Interviewer: How does a nanobody grip a surface where greasy side chains lie among charged ones? That is the problem at this site on Ribonuclease HII.

The target is: MIDLYEYENNLYAQNINYIGGVDEVGRGPLIGPVVASCVVLPKDFILEGLTDSKKLSEKKRDKFYSYIIENALAYGIGIIGPEIIDQVNIYQASKLAMLEAIKQVKEKLPLEHVLIDAMPLDLDIPSTSIIKGDSKSISIAAASVVAKVVRDKMMYDLDLKYPEYGFAKHKGYPTKLHLEKIKEYGLIDGYRKTYGPIKELMEETK

The starting nanobody is: QVQLVESGGGLVQPGRSLRLSCAASGYTNSLFYMAWYRQAPGKQRELVASIASLDYIDYADSVKGRFTISRDNGKNTVYLQMNSLKPEDTAVYYCNVNAGPYWGQGTQVTVSS

Folding the sequences together gives this model.
């Protein structure tokens, strides 16, 4: 079993106490924003069962979200919409979301180190990029939950606005259902126009 | 403890304006996502407007061009400027922040001749 505190404990042993975990969600969906979070946990933080947000039930993610935001020393959220995604690409948009989340945390406390899921960032503070970091770092796992809950809420709001597309179910990902509904009902505001399926559809319908 | 207080509602004639306010207290972190919802009798709550980091703003189709969402980060307050009000805008208006589970009592907006 992987020790989810190993990275954090190594930093604590070096007297580095303000550690931000960073993750994002929403690179794959055809619609809506990419969302990133930065979460700074207290040294004695415990939340049994916290892991990769995609492996948690929605009910458990919501409970963990509430616990994390109530007990974190600080957290930040960056939300980058489809217009910017189309302008710079999804990789750069994800970086911008992460930087915004980190900026919000830096406004609240003296952030000393950042643990980032996979993506390298050019920061003025030390950072460590961890492949599959949301399953290896408790801080990144917490960030994963926070970002996922926030983005899912936005997709539920979109589902209420446009119930015929199934956003509550597929969260904007290119499932068979989603693609069928786009063909049946057309494009709405928020689709990422540079993504292959959307771009091809726009070219076909002119 | 987290509290949300909506204000600024009232009875107005069609074509007039109102400005709603939502004061958020008890938050120790930045307000990164703020939204206004409304619920008319017999209808589901719907998103009216949202504002997020880097000025990512969304509006319901029915209010686009008439309503403006804005925020004052120094006061932890979100606003909804509602211009050219229509009878269809009649509802209780609620705010929500940071996608949290907390809701205020709402503020009634009634647009009637």
């Amino acid at each position: 079993m992987i020790d989810l505190y190993e990275y954090e404990n190594n930093l604590y042993a070096q007297n580095i106490n303000y550690i931000g975990g960073v993750d994002e969600v929403g690179r794959g969906p055809l619609i809506g924003p990419v969302v990133a979070s930065c979460v700074v946990l207290p040294k004695d933080f415990i939340l049994e069962g916290l892991t990769d947000s995609k492996k948690l039930s929605e009910k458990k993610r919501d409970k963990f979200y509430s616990y994390i935001i109530e007990n974190a020393l600080a957290y930040g959220i960056g939300i980058i919409g489809p217009e910017i995604i189309d302008q710079v690409n999804i990789y750069q948009a994800s970086k911008l979301a992460m930087l915004e989340a980190i900026k919000q945390v830096k406004e609240k406390l003296p952030l000393e180190h950042v643990l980032i899921d996979a993506m390298p960032l050019d920061l003025d503070i030390p950072s460590t990029s961890i492949i599959k970091g949301d399953s290896k770092s408790i801080s990144i796992a917490a960030a994963s939950v926070v970002a996922k809950v926030v983005r899912d809420k936005m997709m539920y709001d979109l589902d209420l606005k446009y119930p015929e597309y199934g956003f509550a179910k597929h969260k904007g990902y290119p499932t068979k259902l989603h693609l069928e509904k786009i063909k049946e009902y057309g494009l709405i505001d928020g689709y990422r126009k540079t993504y292959g399926p959307i771009k091809e559809l726009m070219e076909e319908t002119k | 403890q987290v509290q949300l207080v909506e204000s600024g509602g009232g009875l107005v004639q069609p074509g007039r304006s109102l400005r709603l306010s939502c004061a958020a207290s008890g938050y120790t972190n930045s307000l990164f996502y703020m939204a206004w919802y409304r619920q008319a009798p017999g209808k589901q709550r719907e998103l009216v407007a949202s504002i997020a980091s880097l000025d990512y703003i969304d509006y319901a189709d029915s209010v686009k061009g008439r309503f403006t969402i804005s925020r004052d980060n120094g006061k932890n307050t979100v606003y909804l400027q509602m211009n050219s009000l229509k009878p269809e805008d009649t509802a209780v208006y609620y705010c929500n922040v940071n996608a949290g589970p907390y809701w205020g009592q709402g503020t009634q907006v009634t647009v009637s001749s």

Designer: It has to cover the hydrocarbon while leaving the charges with partners or water. The structures and effects on binding here are a model's predictions, presumably reasonable guesses, but never measurements. Every edit is in the binder, numbered sequentially rather than by an antibody scheme.

Interviewer: Does Tyr56→Gly push affinity up or down?

Designer: Sharply down, in the prediction. This CDR2 ring rests on the target's Pro33, Ile79, Gly81, Pro82 and Met154. Glycine probably leaves that nonpolar patch uncovered, and no reliable pose emerges. We keep the starting sequence as the working design.

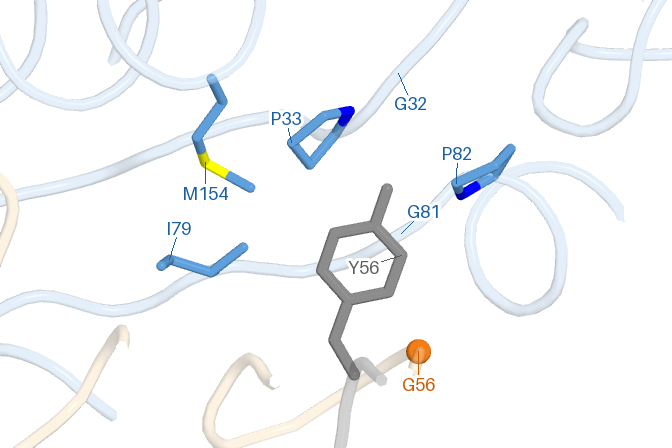
Tyr56→Gly near the target's Pro33, Ile79, Pro82 and Met154, with the old side chain gray, the new orange and target residues blue. These views use one predicted model apiece and draw its polar contacts as dashes; the text follows the consensus of the predictions, so the two can differ.

Interviewer: How does Asp58→Thr alter recognition of the target?

Designer: Predicted recognition is about the same, so the edit isn't kept. CDR2 loses a salt bridge to the target's Lys161, and the binder's Tyr56 leaves the target's Met154. That charge pair seems dispensable.

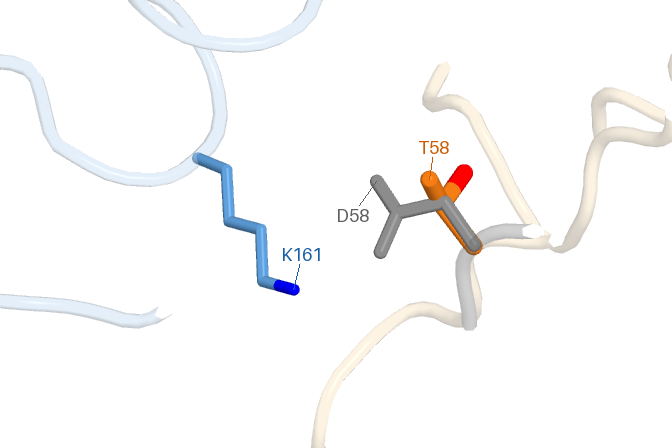
Asp58→Thr beside the target's Lys161.

Interviewer: Does Pro101→Asn reduce affinity?

Designer: No, it raises predicted affinity and enters the working design. In CDR3, proline grazes the target's Ser66, while asparagine has no lasting contact. The binder's Tyr33 gains the target's Lys153 and its Tyr56 loses Ile79, but that exchange doesn't clearly explain the gain.

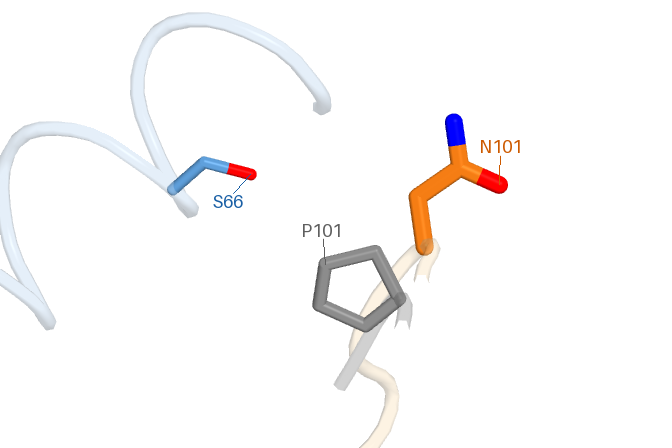
Pro101→Asn beside the target's Ser66.

Interviewer: Which way does Thr28→Ala + Asn29→Trp + Tyr33→Asp move affinity?

Designer: Far down, by prediction, with no trustworthy pose. In CDR1, Thr28 brushes the target's Lys108, Asn29 lies against its Tyr75, and Tyr33 packs on its Lys153, Met154 and Asp157, hydrogen bonding to the last. Aspartate could repel Asp157, and tryptophan may be too bulky, but the effects can't be separated.

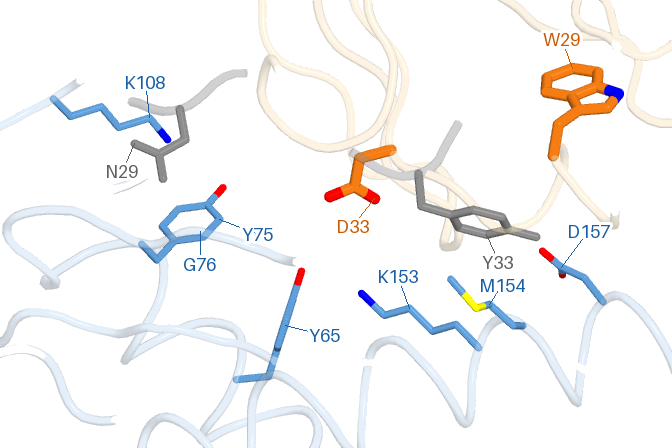
Tyr33→Asp and Asn29→Trp near the target's Tyr75, Lys153, Met154 and Asp157.

Interviewer: What does Ser30→Gly + Phe32→Glu + Asp58→Tyr do to recognition?

Designer: Modelled recognition worsens greatly. CDR1's Phe32 covers the target's Tyr75, Ile77 and Val150. Glutamate keeps Ile77 and hydrogen bonds to the target's Gln104, but a charge probably suits that greasy spot poorly. Position 30 only skims the surface either way, and Tyr58 touches the target's Lys161 without the salt bridge.

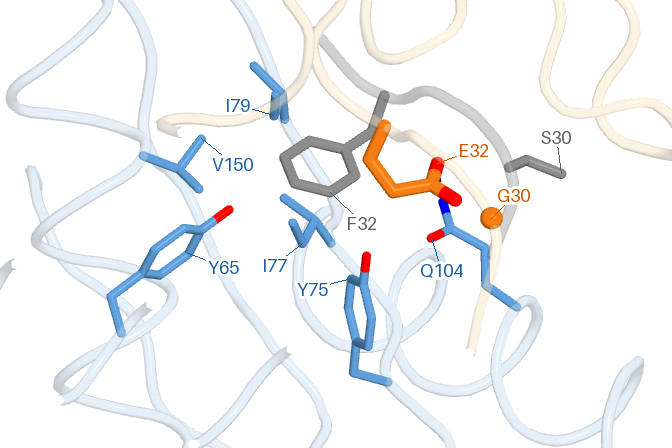
Phe32→Glu and Ser30→Gly near the target's Tyr75, Ile77, Gln104 and Val150.

Interviewer: Does Asn29→Asp + Ala35→Phe + Ala52→Ile weaken binding?

Designer: Yes, severely in the prediction, and the pose becomes uncertain. CDR1's Ala35 just reaches the target's Asp157, and CDR2's Ala52 sits on its Ile79. Larger side chains may crowd both spots, though the new charge by the target's Tyr75 could also matter.

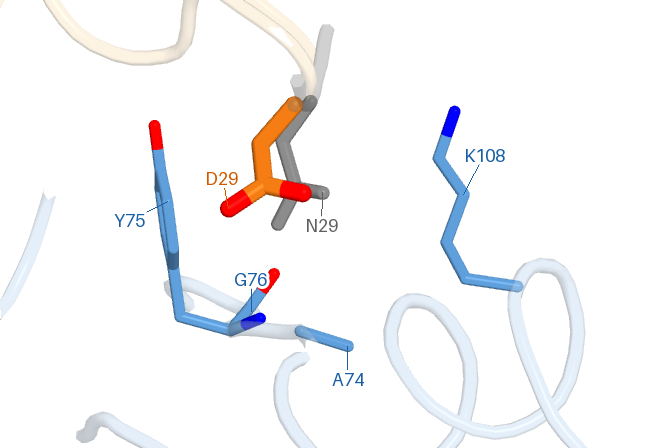
Asn29→Asp, overlaid on the earlier pose, near the target's Ala74, Tyr75 and Gly76.

Interviewer: What's your view of Asn29→Val alone: affinity up or down?

Designer: Predicted affinity falls steeply, with no dependable pose. Asparagine lies against the target's Tyr75 and, in the starting model, hydrogen bonds to its backbone. Valine's side chain cannot, which suggests this strand favors the amide. The working design still carries only Pro101→Asn.

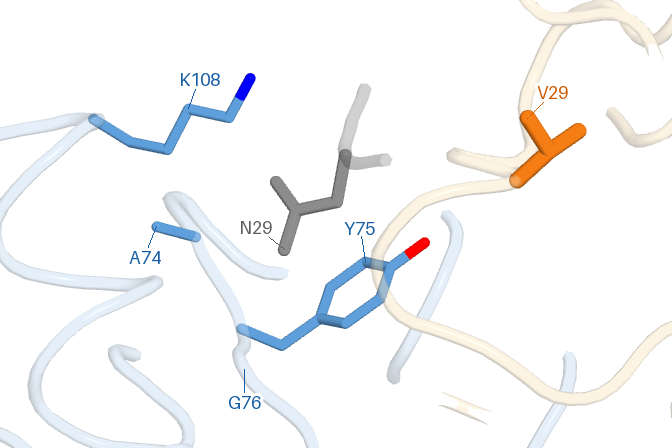
Asn29→Val, overlaid on the earlier pose, near the target's Tyr75 and Gly76.

Interviewer: How does Tyr27→Ser + Ala99→Pro + Tyr102→Phe affect recognition?

Designer: It is predicted to be much worse, with no convincing placement. CDR1's Tyr27 only grazes the target's Tyr75. In CDR3, Ala99 nestles against the target's Tyr65, Val150 and Lys153, and Tyr102 hydrogen bonds to its Glu70. Proline may distort the loop, and phenylalanine lacks the hydroxyl for that bond.

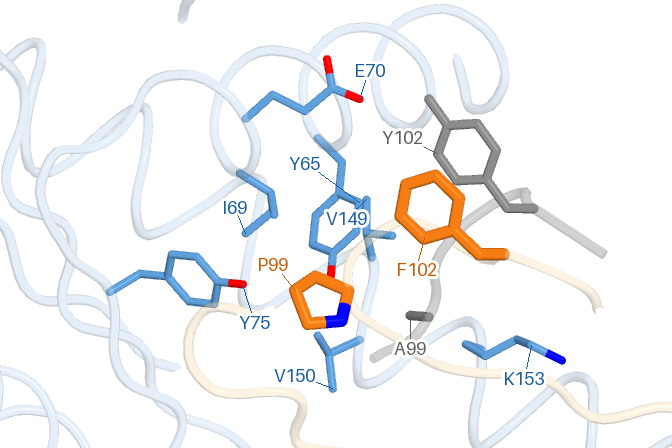
Ala99→Pro and Tyr102→Phe, overlaid on the earlier pose, near the target's Tyr65, Glu70, Val150 and Lys153.

Interviewer: Does Phe32→Leu + Tyr56→Thr + Tyr59→Ser lower affinity?

Designer: Yes, predicted affinity drops heavily and no firm pose remains. The rings over the target's Ile77 and Pro33 both give way to smaller side chains, plausibly thinning the packing. CDR2's Tyr59 bonds to the target's Lys161 through its backbone, which serine could in principle still do.

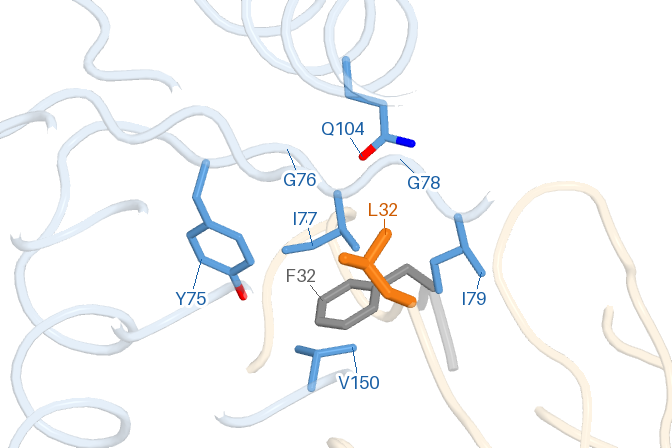
Phe32→Leu, overlaid on the earlier pose, near the target's Tyr75, Ile77 and Val150.

Interviewer: Would Asn29→Ser + Tyr33→Glu + Asn98→Val send affinity up or down?

Designer: A long way down, the model says, without a credible pose. Serine may fall short of the target's Tyr75, and glutamate would bring like charge toward its Asp157. CDR3's Asn98 bonds through its backbone to the target's Tyr65, so valine's effect is harder to read.

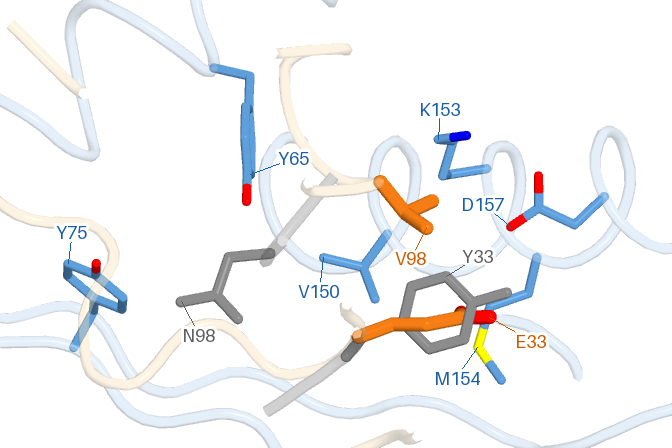
Tyr33→Glu and Asn98→Val, overlaid on the earlier pose, near the target's Tyr65, Lys153 and Asp157.

Interviewer: How does recognition respond to Ser53→Thr + Leu54→Phe + Gly100→Ser?

Designer: Predicted recognition improves, and all three join the working design. None of the old residues holds a consistent contact. In CDR2, Thr53 now hydrogen bonds to the backbone of the target's Ile79, and Phe54 covers its Ile80, Ile84 and Glu100. CDR3's Ser100 brushes its Lys153. The binder's Tyr33 trades the target's Lys153 and Asp157 for Ile79. Added packing may help, but no single edit can take the credit.

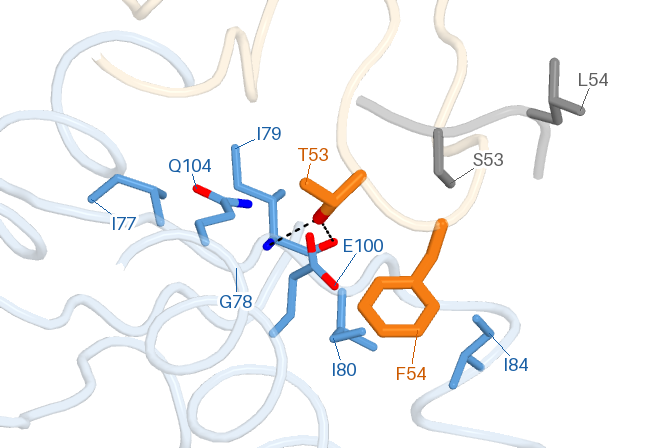
Leu54→Phe and Ser53→Thr, with the old binder overlaid on the new pose, near the target's Ile79, Ile80, Ile84 and Glu100.

Interviewer: Does Asn101→Trp reduce affinity?

Designer: Yes, predicted affinity declines, so asparagine stays. It skims the target's Ser66 and Lys153, whereas tryptophan packs against its Asp62 and Tyr65, and the binder's Tyr33 regains its bond to the target's Asp157. The contacts don't explain the loss: touching more isn't necessarily better.

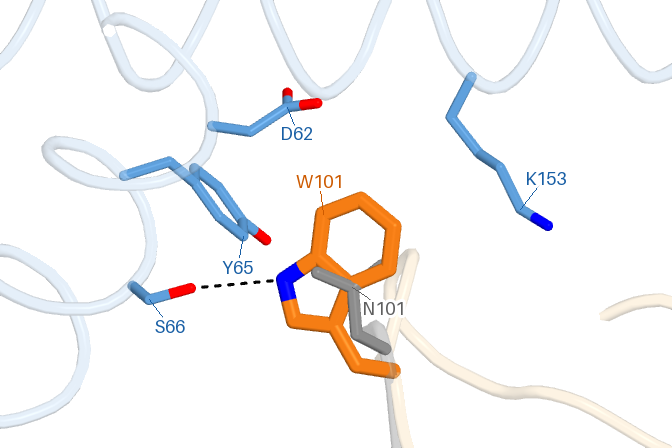
Asn101→Trp near the target's Asp62, Tyr65, Ser66 and Lys153.

Interviewer: Do you expect Ser30→Thr + Tyr33→Asp + Tyr56→Trp to raise or lower affinity?

Designer: Computed affinity is far lower, and the pose is unresolved. Ser30 meets the target's Gln104, Tyr33 covers its Ile79 and Met154, and Tyr56 fits by its Pro33 and Pro82. Aspartate is a poor cover for hydrocarbon, and tryptophan may overfill tyrosine's place, though neither is tested alone.

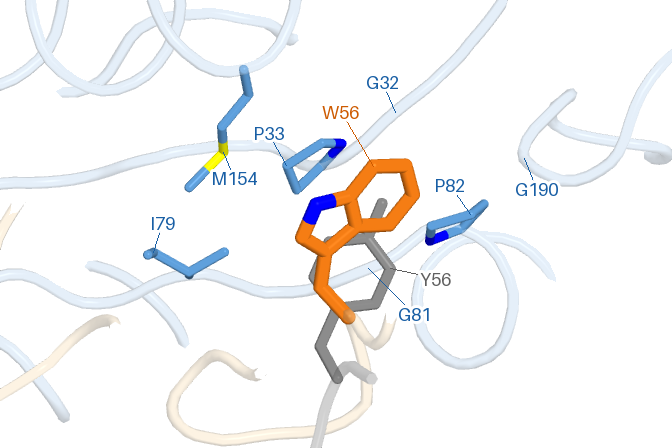
Tyr56→Trp near the target's Pro33, Ile79, Pro82 and Met154.

Interviewer: How does Phe54→Asn + Asp58→Ile + Asn101→Pro alter recognition?

Designer: Predicted recognition improves, making this the working design. Asn54 gives up the ring's packing, Ile58 trades the salt bridge for light contact with the target's Leu158 and Lys161, and Pro101 grazes its Ser66. The pose shifts: the binder's Thr53 loses its hydrogen bond, while its Tyr33 leaves the target's Ile79 for Lys153 and Asp157, bonding to the latter. The gain may come from this overall reseating.

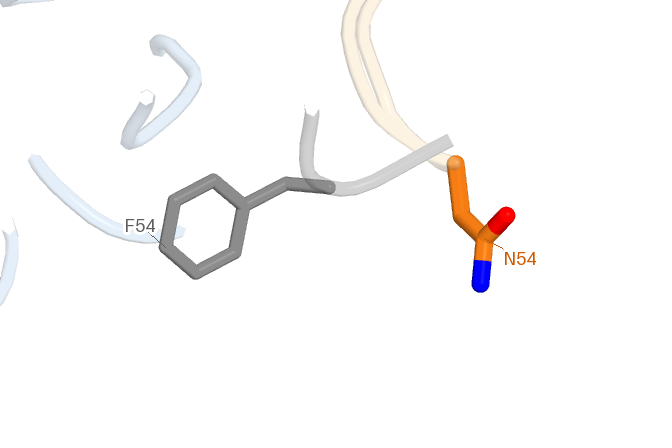
Phe54→Asn, with the old binder overlaid on the new pose and no target residue close enough to draw.

Interviewer: Does Tyr59→Leu + Ala99→Gly + Tyr102→Trp cost affinity?

Designer: Yes, a great deal in the prediction. Leu59 keeps the backbone bond to the target's Lys161. But Gly99 loses alanine's packing on the target's Tyr65 and scarcely reaches Lys153, while Trp102 loses the bond to its Glu70. That points tentatively to CDR3.

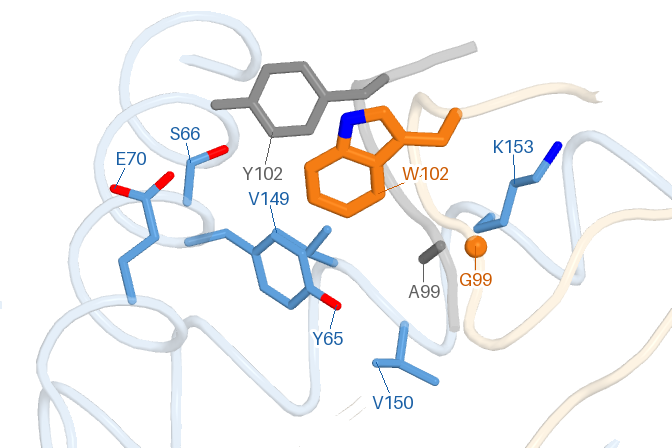
Ala99→Gly and Tyr102→Trp near the target's Tyr65, Glu70 and Lys153.

Interviewer: And Asn29→Asp + Phe32→Leu + Ala99→Asp: affinity up or down?

Designer: Strongly down, as modelled, with no secure pose. Asp29 lacks the amide that can donate a bond to the backbone of the target's Tyr75. Leu32 offers its Ile77 and Val150 less surface, and Asp99 puts charge where a methyl meets its Tyr65 and Lys153. Any of these could contribute.

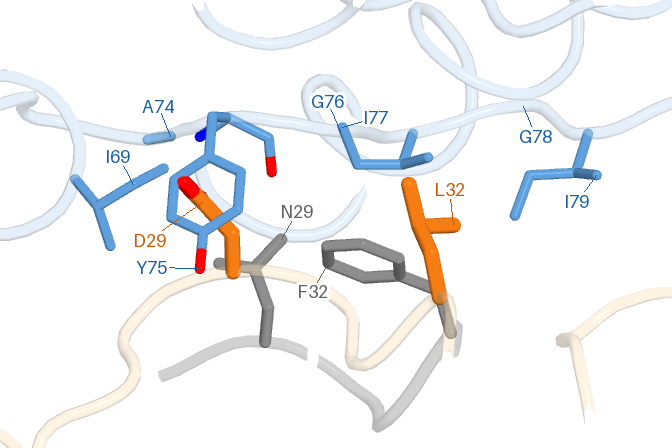
Phe32→Leu and Asn29→Asp, overlaid on the earlier pose, near the target's Tyr75, Gly76 and Ile77.

Interviewer: Which design comes out best?

Designer: The one carrying Ser53→Thr + Leu54→Asn + Asp58→Ile + Gly100→Ser, with Pro101 restored. It is predicted to be far better than the start, with a confidently modelled interface.

Its sequence is: QVQLVESGGGLVQPGRSLRLSCAASGYTNSLFYMAWYRQAPGKQRELVASIATNDYIIYADSVKGRFTISRDNGKNTVYLQMNSLKPEDTAVYYCNVNASPYWGQGTQVTVSS

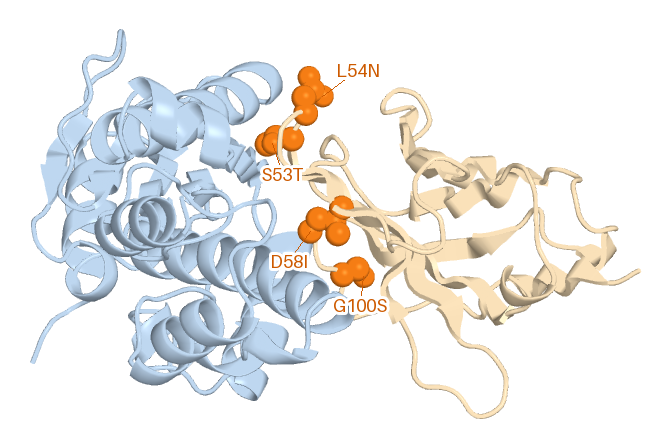
The final complex, with the target pale blue, the binder pale orange and side chains that differ from the start as orange spheres.

Interviewer: So what does this target want from a binder?

Designer: The predictions favor Asn29's amide against the backbone of the target's Tyr75, and Tyr56's ring over its Pro33 and Pro82. Single edits support both. Grouped edits suggest keeping Phe32 on the target's Ile77 and Val150, Tyr33 across its Lys153, Met154 and Asp157, small alanines at binder positions 52 and 99, and Tyr102's hydroxyl for the target's Glu70. The framework's Tyr37 and Leu47 also meet the target's Asp157 and Leu160, though neither is varied.

Binder positions 54 and 58 look tolerant, and the salt bridge from 58 appears optional. The predictions argue against acids at binder positions 29, 32, 33 and 99, shrinking the central aromatic side chains, and adding bulk at 101 merely to make more contact.